Scientist: The target is an SCP-2 family sterol carrier protein from Halomonas, or possibly one domain of it. What is the site like?

Colleague: It is a largely hydrophobic patch, rich in methionine, formed by helices, a short stretch of strand and adjoining loops.

Scientist: Here is the target sequence: MTPSTLDKLQTRFDAQAASGMDEVFQFHFSDANSHYLVVKDGSLAVEEGEHDAPSVTLKMSTDTLKGVMNGEINGMTAFMTGKLKATGNVMLATKLGSLFPVG

The starting binder is a nanobody, numbered sequentially along its chain: QVQLQESGGGLVQPGGSLRLSCAASGLSSNVLAMSWYRQAPGKERELVATTFIEPGRTQYADSVKGRFTISRDNAKNTVSLQMNSLKPEDTAVYYCNLFMPENGEFERYWGQGTQVTVSS

Predicted structure:
């Protein structure tokens, strides 16, 4: 997992879409260190490691994250095919597209 | 418990039409996507069409575009596949699939399948 993929999340983050949110998205990668996103009050923090109480946990490879962020892989299709897995409050995972629009 | 019942399969001549239907019961949450897959003998199961919870959003395999139309009736929890201009290569078992949140995970539910045979 390259830090540049995660750094792109800050650039693409839509603060208005995050209005009123207070959620933690935990990412577990098959090929990189875990990271989590804290989305609160229209702001985003990206941290390495494990959060104590994530709202939702997402499992994927770093290639899958890159593909979804680049628009090469449809996010819902990635869930349906098992390339992207979620546990917890899984409906939050469906909001990631609005929080991080491709363009 | 979620249960899926497919219907509408059968034997049809090339150029003919069939309408598949899948009725879902036991749903505990919103269905995010309803799909039809098919599997011909000796081949892997492949996606044919999907209708998503977002209104009007659909997706089709290239091999069926313009010939097949997927639709859903949320009031009856039913997904249908109108198959026109059928070809021998459309012969397969067709499976209904639901994708939905359940018990803190995304779950997929499969029907038992309905046979479609297109023969000259």
């Amino acid at each position: 997992m390259t830090p540049s993929t995660l750094d792109k999340l800050q650039t693409r983050f839509d603060a208005q879409a995050a209005s009123g949110m207070d959620e933690v998205f935990q990412f577990h990668f098959s090929d990189a260190n875990s990271h989590y996103l804290v989305v609160k009050d229209g702001s985003l923090a990206v941290e390495e490691g494990e959060h104590d109480a994530p709202s939702v946990t997402l499992k994927m490879s770093t290639d899958t994250l890159k593909g979804v962020m680049n628009g090469e892989i449809n996010g819902m299709t990635a869930f349906m095919t098992g390339k992207l897995k979620a546990t917890g409050n899984v409906m939050l995972a469906t909001k990631l597209g609005s929080l991080f629009p491709v363009g | 418990q979620v249960q899926l019942q497919e219907s509408g399969g059968g034997l049809v001549q090339p150029g003919g039409s069939l309408r598949l239907s899948c009725a879902a019961s036991g749903l505990s949450s919103n269905v995010l996507a309803m799909s039809w897959y098919r599997q011909a003998p000796g081949k892997e199961r492949e996606l044919v069409a999907t209708t998503f919870i977002e209104p009007g959003r659909t997706q089709y395999a290239d091999s069926v575009k313009g010939r097949f139309t997927i639709s859903r009736d949320n009031a009856k929890n039913t997904v249908s596949l109108q198959m026109n201009s059928l070809k021998p290569e459309d012969t397969a078992v067709y499976y209904c699939n639901l994708f939905m949140p359940e018990n803190g995970e995304f779950e997929r539910y499969w029907g038992q399948g309905t046979q479609v045979t297109v023969s000259s």

Colleague: The target's helices supply M76, T77, F79, M80, V90, M91 and T94, the strand A86 and T87, and the loops N74 and G88. All structures and outcomes here are model predictions, so experiments might show otherwise. Each design mutates the template, meaning the best binder so far.

Scientist: Take F to Y at position 106 with R to L at position 108. Is that a predicted upgrade or downgrade?

Colleague: A large downgrade. In the binder's CDR3, F106 rests against target F79, A86 and V90, while R108 hydrogen-bonds to the backbone of target M80. Tyrosine brings a hydroxyl to a greasy spot, and leucine has no side-chain donor. Either could hurt, but this design has no reliable pose to show which.

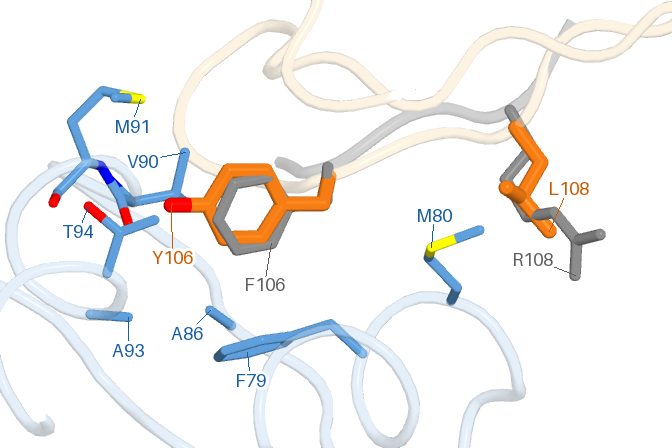
F to Y at position 106 and R to L at position 108, overlaid on the template's pose near target F79, M80, A86 and V90, with old side chains gray, new ones orange and target residues blue throughout the close-ups. Dashes in these pictures mark polar contacts in a single prediction; the description keeps to bonds found in a majority of the models.

Scientist: True or false: G to L at position 104 with R to V at position 108 would cost predicted binding.

Colleague: True, a great deal. The template's G104, in CDR3, makes a backbone-to-backbone hydrogen bond with target G88. Leucine could in principle keep that, whereas valine cannot replace arginine's side-chain bond. The binding pose is uncertain, so both remain suspects.

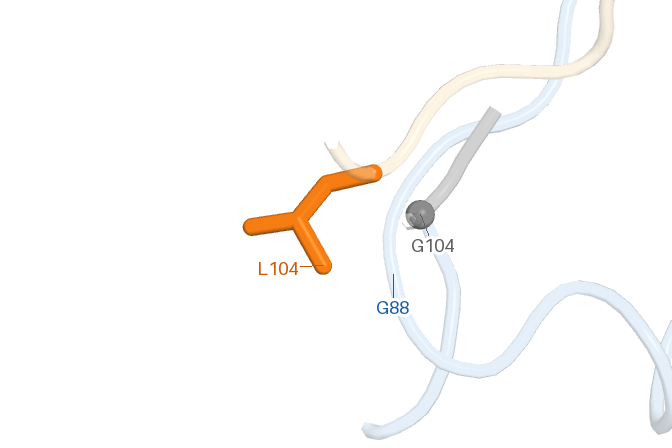
G to L at position 104, beside target G88.

Scientist: Is modelled binding impaired by E to L at position 105 with R to N at position 108?

Colleague: Yes, impaired, though less severely than in the previous designs. The binder's E105 lies against target T87, and leucine removes its charge. Asparagine can donate a hydrogen bond but may be too short to reach target M80. The new contacts are unresolved.

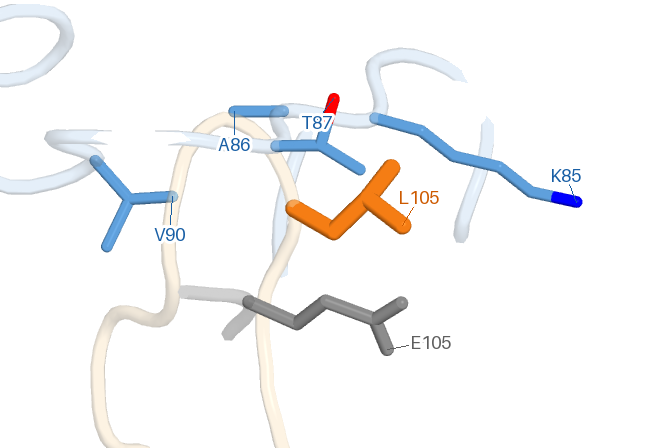
E to L at position 105, overlaid on the template's pose near target K85, A86 and T87.

Scientist: I wonder whether P to G at position 101 with E to R at position 105 makes a weaker predicted binder.

Colleague: Yes, much weaker, with no dependable pose. The binder's P101 touches target M91. Glycine gives up that ring and may loosen CDR3, while arginine reverses the charge beside target T87.

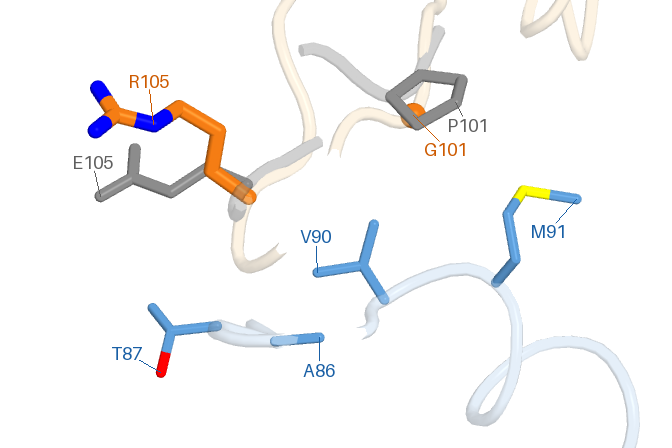
P to G at position 101 and E to R at position 105, overlaid on the template's pose near target T87 and M91.

Scientist: Do the predictions make R to P at position 57 with F to V at position 106 an upgrade or a downgrade?

Colleague: A steep downgrade. The binder's R57, in CDR2, only grazes target N74, though proline could distort its loop. Valine is probably too small to span target F79, A86 and V90 as phenylalanine does. Without a settled pose, that is inference.

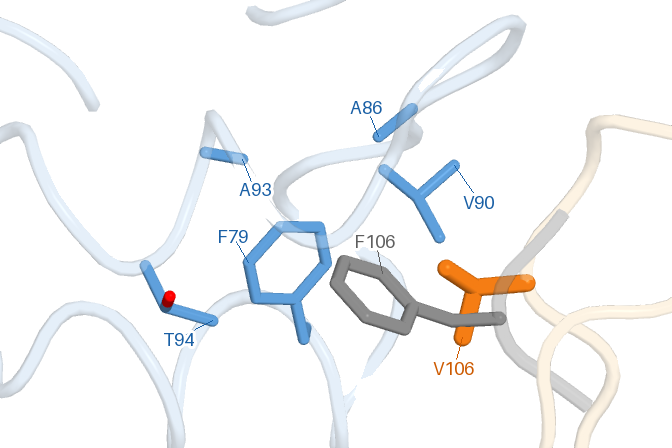
F to V at position 106, near target F79, A86 and V90.

Scientist: True or false: G to N at position 104 with F to P at position 106 would lose binding in the model.

Colleague: True, the loss is large, and the binder cannot be placed reliably. Asparagine retains the backbone groups for bonding to target G88. Proline removes the aromatic ring and constrains CDR3, so it seems the likelier cause.

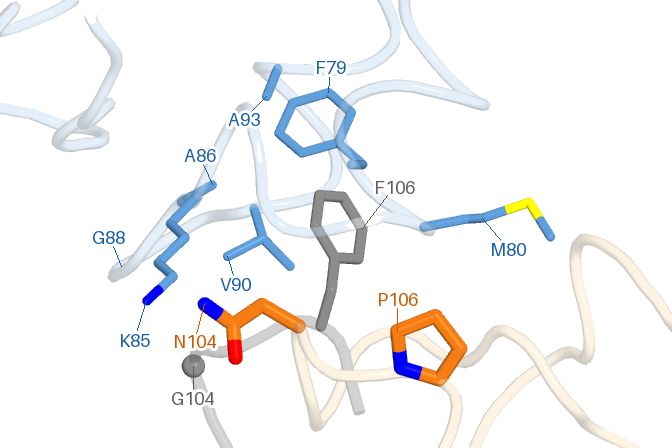
G to N at position 104 and F to P at position 106, overlaid on the template's pose near target F79, A86, G88 and V90.

Scientist: Is predicted binding impaired by F to I at position 52 with G to N at position 104?

Colleague: Not at all; it's enhanced, and this becomes the template. In CDR2, I52 meets target M76 as phenylalanine did. N104 keeps the backbone bond to target G88 and also nestles against it. Elsewhere, binder T50 gains contact with target M80, and binder Q59 hydrogen-bonds to target T77. The fit may be closer, but neither mutation can take sole credit.

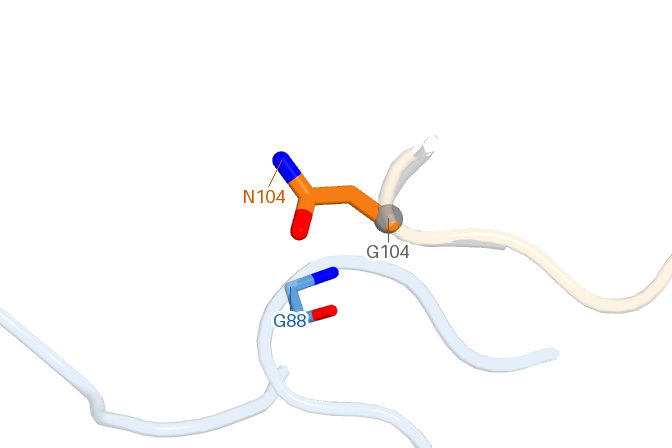
G to N at position 104, beside target G88.

Scientist: Might F to Q at position 99 with F to P at position 106 give a weaker binder in the predictions?

Colleague: Yes, far weaker. The binder's F99, in CDR3, lies on target M76, F79 and M80, and F106 now reaches target T94 too. No convincing pose emerges, plausibly because both rings covering the hydrophobic patch are gone.

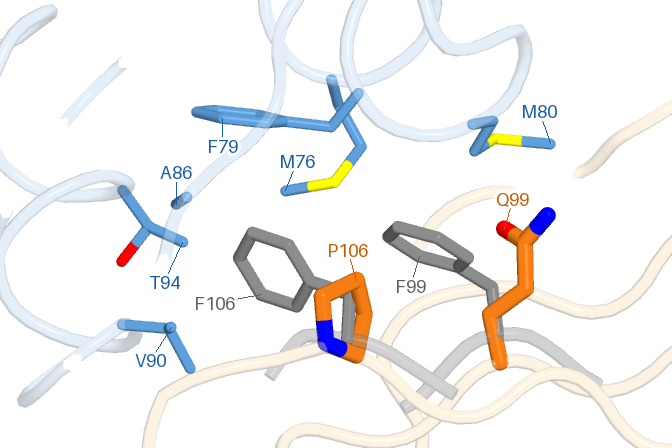
F to Q at position 99 and F to P at position 106, overlaid on the template's pose near target M76, F79, M80 and V90.

Scientist: Is L to M at position 32 with P to H at position 101 a modelled upgrade or downgrade?

Colleague: A major downgrade. The binder's L32, in CDR1, touches target M76 and M91, the latter shared with binder P101. Methionine stays hydrophobic but is more flexible, and histidine is bulkier and more polar than proline. The fit around M91 may suffer, though the pose is too uncertain to tell.

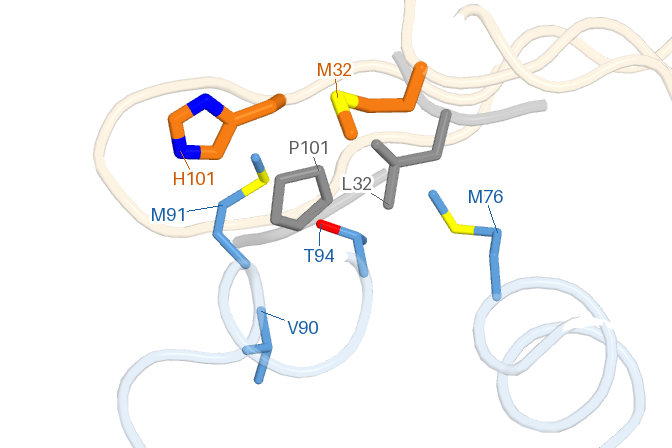
L to M at position 32 and P to H at position 101, near target M76 and M91.

Scientist: True or false: Q to L at position 59 with F to E at position 99 would reduce computed binding.

Colleague: True, sharply, and no clear pose remains. At CDR2 position 59, leucine cannot make glutamine's hydrogen bond to target T77. Glutamate puts a charge against target M76, F79 and M80, where burying it is probably costly.

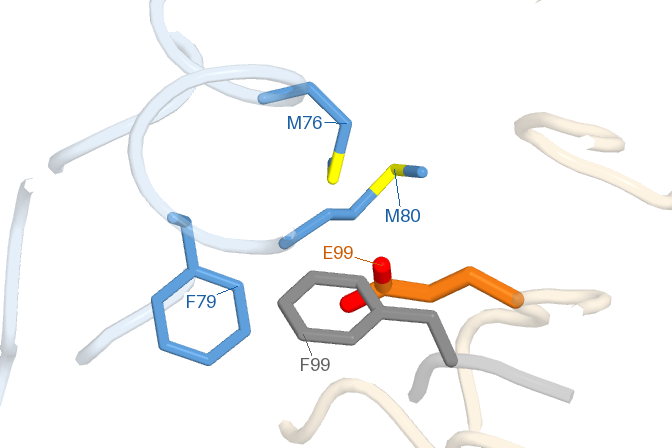
F to E at position 99, near target M76, F79 and M80.

Scientist: Is expected binding impaired by L to N at position 32 with P to G at position 101?

Colleague: Yes, badly. Both template residues offer nonpolar surface to target M91. A polar amide and a bare backbone presumably cover it poorly, although the new contacts can't be established.

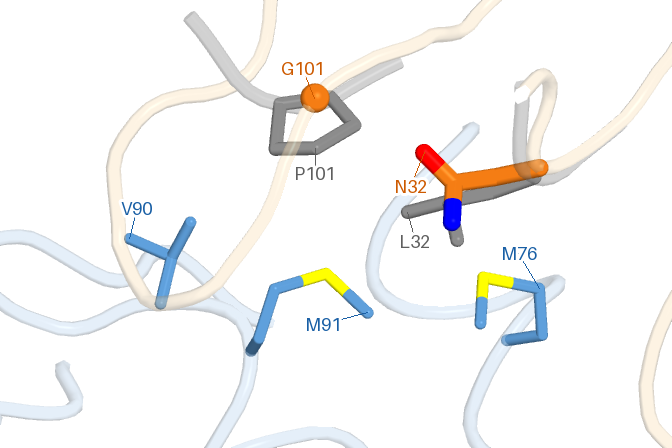
L to N at position 32 and P to G at position 101, overlaid on the template's pose near target M76 and M91.

Scientist: Could you tell me whether Q to N at position 59 with R to F at position 108 weakens predicted binding?

Colleague: It does, greatly. The shorter amide may miss target T77. The template's R108 both leans on target M80 and bonds to its backbone, and phenylalanine could supply only the leaning. The model finds no trustworthy pose.

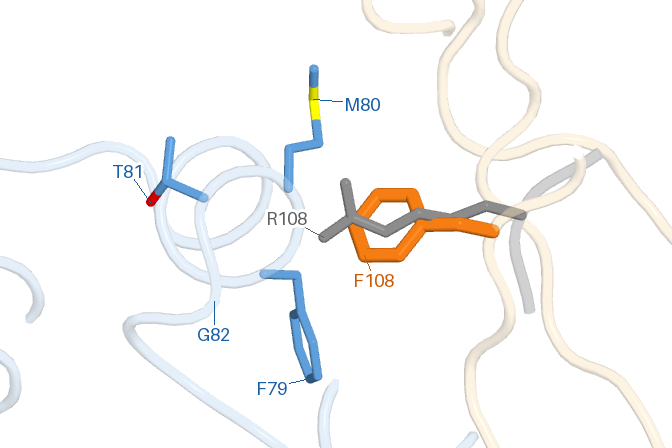
R to F at position 108, near target F79 and M80.

Scientist: Upgrade or downgrade in the model: Q to R at position 59 with F to L at position 99?

Colleague: A large downgrade, with the pose in doubt. Arginine adds length and charge beside target T77. Leucine is hydrophobic but lacks phenylalanine's broad face for target M76, F79 and M80. Greasiness alone may not suffice there, though the arginine could equally be responsible.

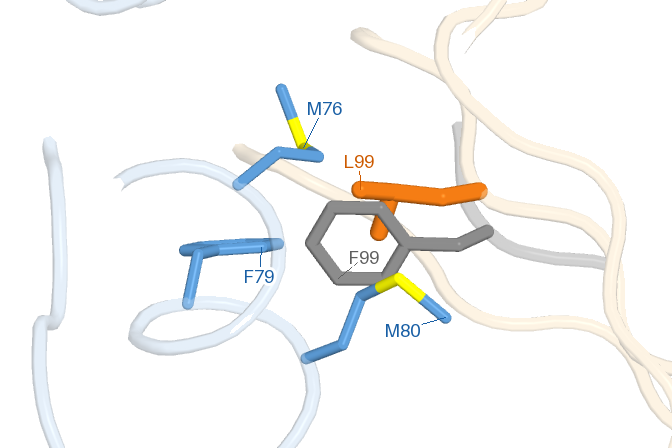
F to L at position 99, near target M76, F79 and M80.

Scientist: True or false: N to Y at position 104 with R to F at position 108 would sacrifice predicted binding.

Colleague: True, much of it. Tyrosine might crowd the backbone pairing with target G88, and phenylalanine again lacks a donor for target M80. With no credible pose, I can't separate them.

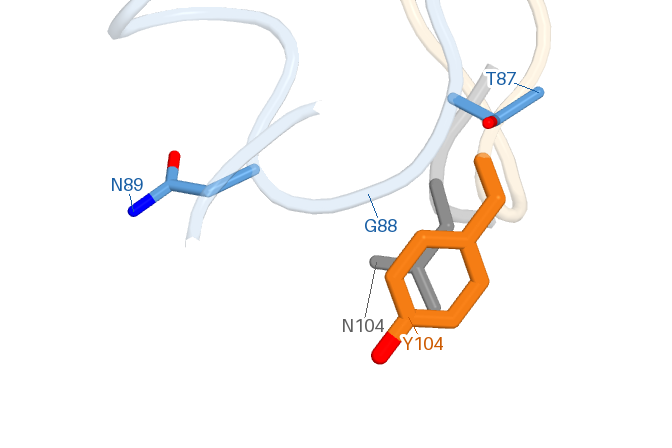
N to Y at position 104, overlaid on the template's pose near target T87, G88 and N89.

Scientist: Is modelled binding impaired by T to M at position 50 with R to F at position 108?

Colleague: Yes, severely, and the placement is unclear. Both template residues touch target M80, and the longer methionine in CDR2 could crowd it. Phenylalanine at 108 has now fared poorly with several partners, which casts suspicion on it without isolating it.

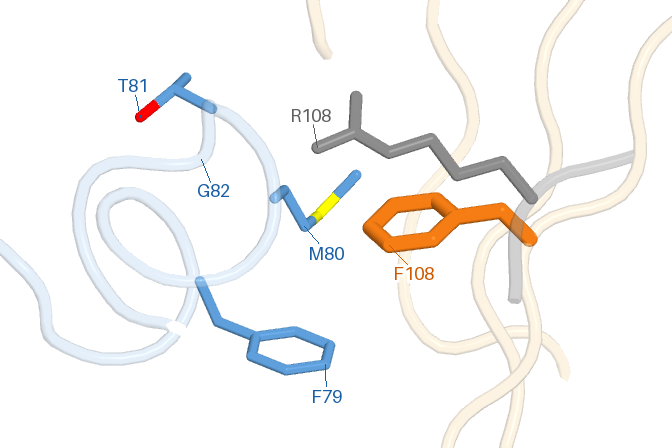
R to F at position 108, beside target M80 and its neighbors F79, T81 and G82.

Scientist: I wonder whether P to G at position 55 with R to S at position 57 makes a weaker predicted binder.

Colleague: Not weaker; stronger, in fact, and both mutations enter the template. CDR2 position 55 has no consistent target contact before or after, and serine gives up arginine's contact with target N74. The contacts don't explain the gain; perhaps the loop settles more comfortably.

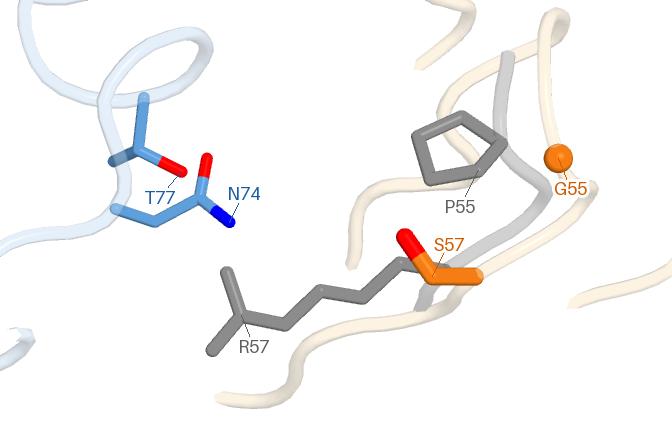
P to G at position 55 and R to S at position 57, near target N74 and T77.

Scientist: Is N to Q at position 104 with R to H at position 108 a predicted upgrade or downgrade?

Colleague: An upgrade, and the new template. Q104 preserves the backbone bond and close contact with target G88. Just before this change, R108 bonds to the backbones of target F79 and M80. H108 keeps only the M80 bond but also rests against that residue. Histidine's compact ring with a donor may suit the spot, though the gain belongs to the pair.

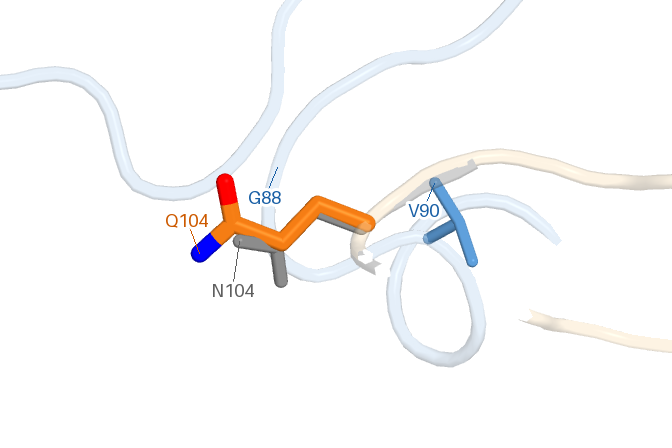
N to Q at position 104, near target G88 and V90.

Scientist: True or false: F to Y at position 106 with H to V at position 108 would cost computed binding.

Colleague: True, heavily, so the template stays. Tyrosine adds a hydroxyl where F106 meets target F79, A86, V90 and T94, and valine removes the donor for target M80. Either is a plausible cause, and no firm pose decides it.

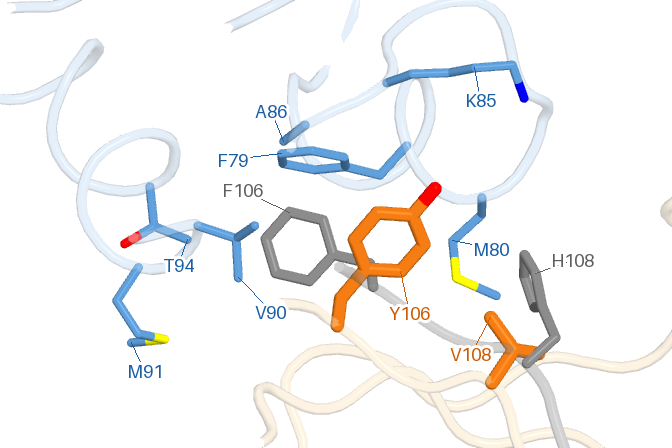
F to Y at position 106 and H to V at position 108, near target F79, M80, A86, V90 and T94.

Scientist: Which design is best overall?

Colleague: The one carrying I52, G55, S57, Q104 and H108. It is predicted to bind far better than the start, with a confidently modelled interface. Its sequence: QVQLQESGGGLVQPGGSLRLSCAASGLSSNVLAMSWYRQAPGKERELVATTIIEGGSTQYADSVKGRFTISRDNAKNTVSLQMNSLKPEDTAVYYCNLFMPENQEFEHYWGQGTQVTVSS

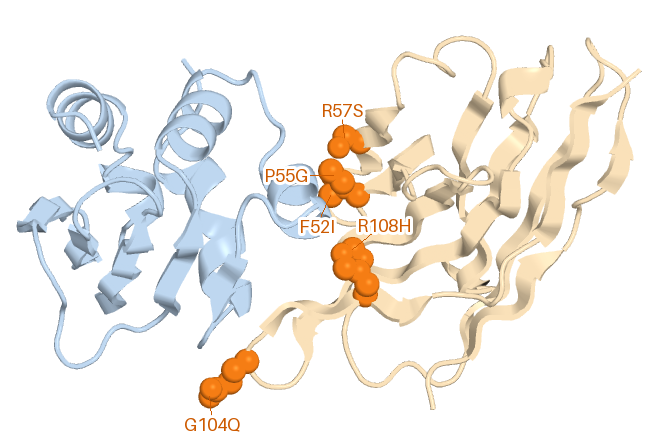
The final complex, with the target pale blue, the binder pale orange and side chains that differ from the start as orange spheres.

Scientist: So what does this target want from a binder?

Colleague: The predictions favor nonpolar cover for its hydrophobic patch. Binder F99 lies on target M76, F79 and M80, and binder F106 on target F79, A86, V90 and T94. Around them, the binder's L32 and P101 cover target M91, its L32 and I52 meet M76, and its A33 meets M80.

At the edges, they favor an amide side chain at binder position 104, with the backbone bonded to target G88, and histidine or arginine at 108 to bond with the backbone of target M80. Binder E105 stays against target T87, and binder Q59 ends up against target N74. Small residues suit positions 55 and 57, for unclear reasons.

They argue against replacing F99 or F106, even conservatively, disturbing L32 or P101, or putting a purely hydrophobic side chain at 108. Since the mutations all come in pairs, these preferences are inferred from patterns across designs.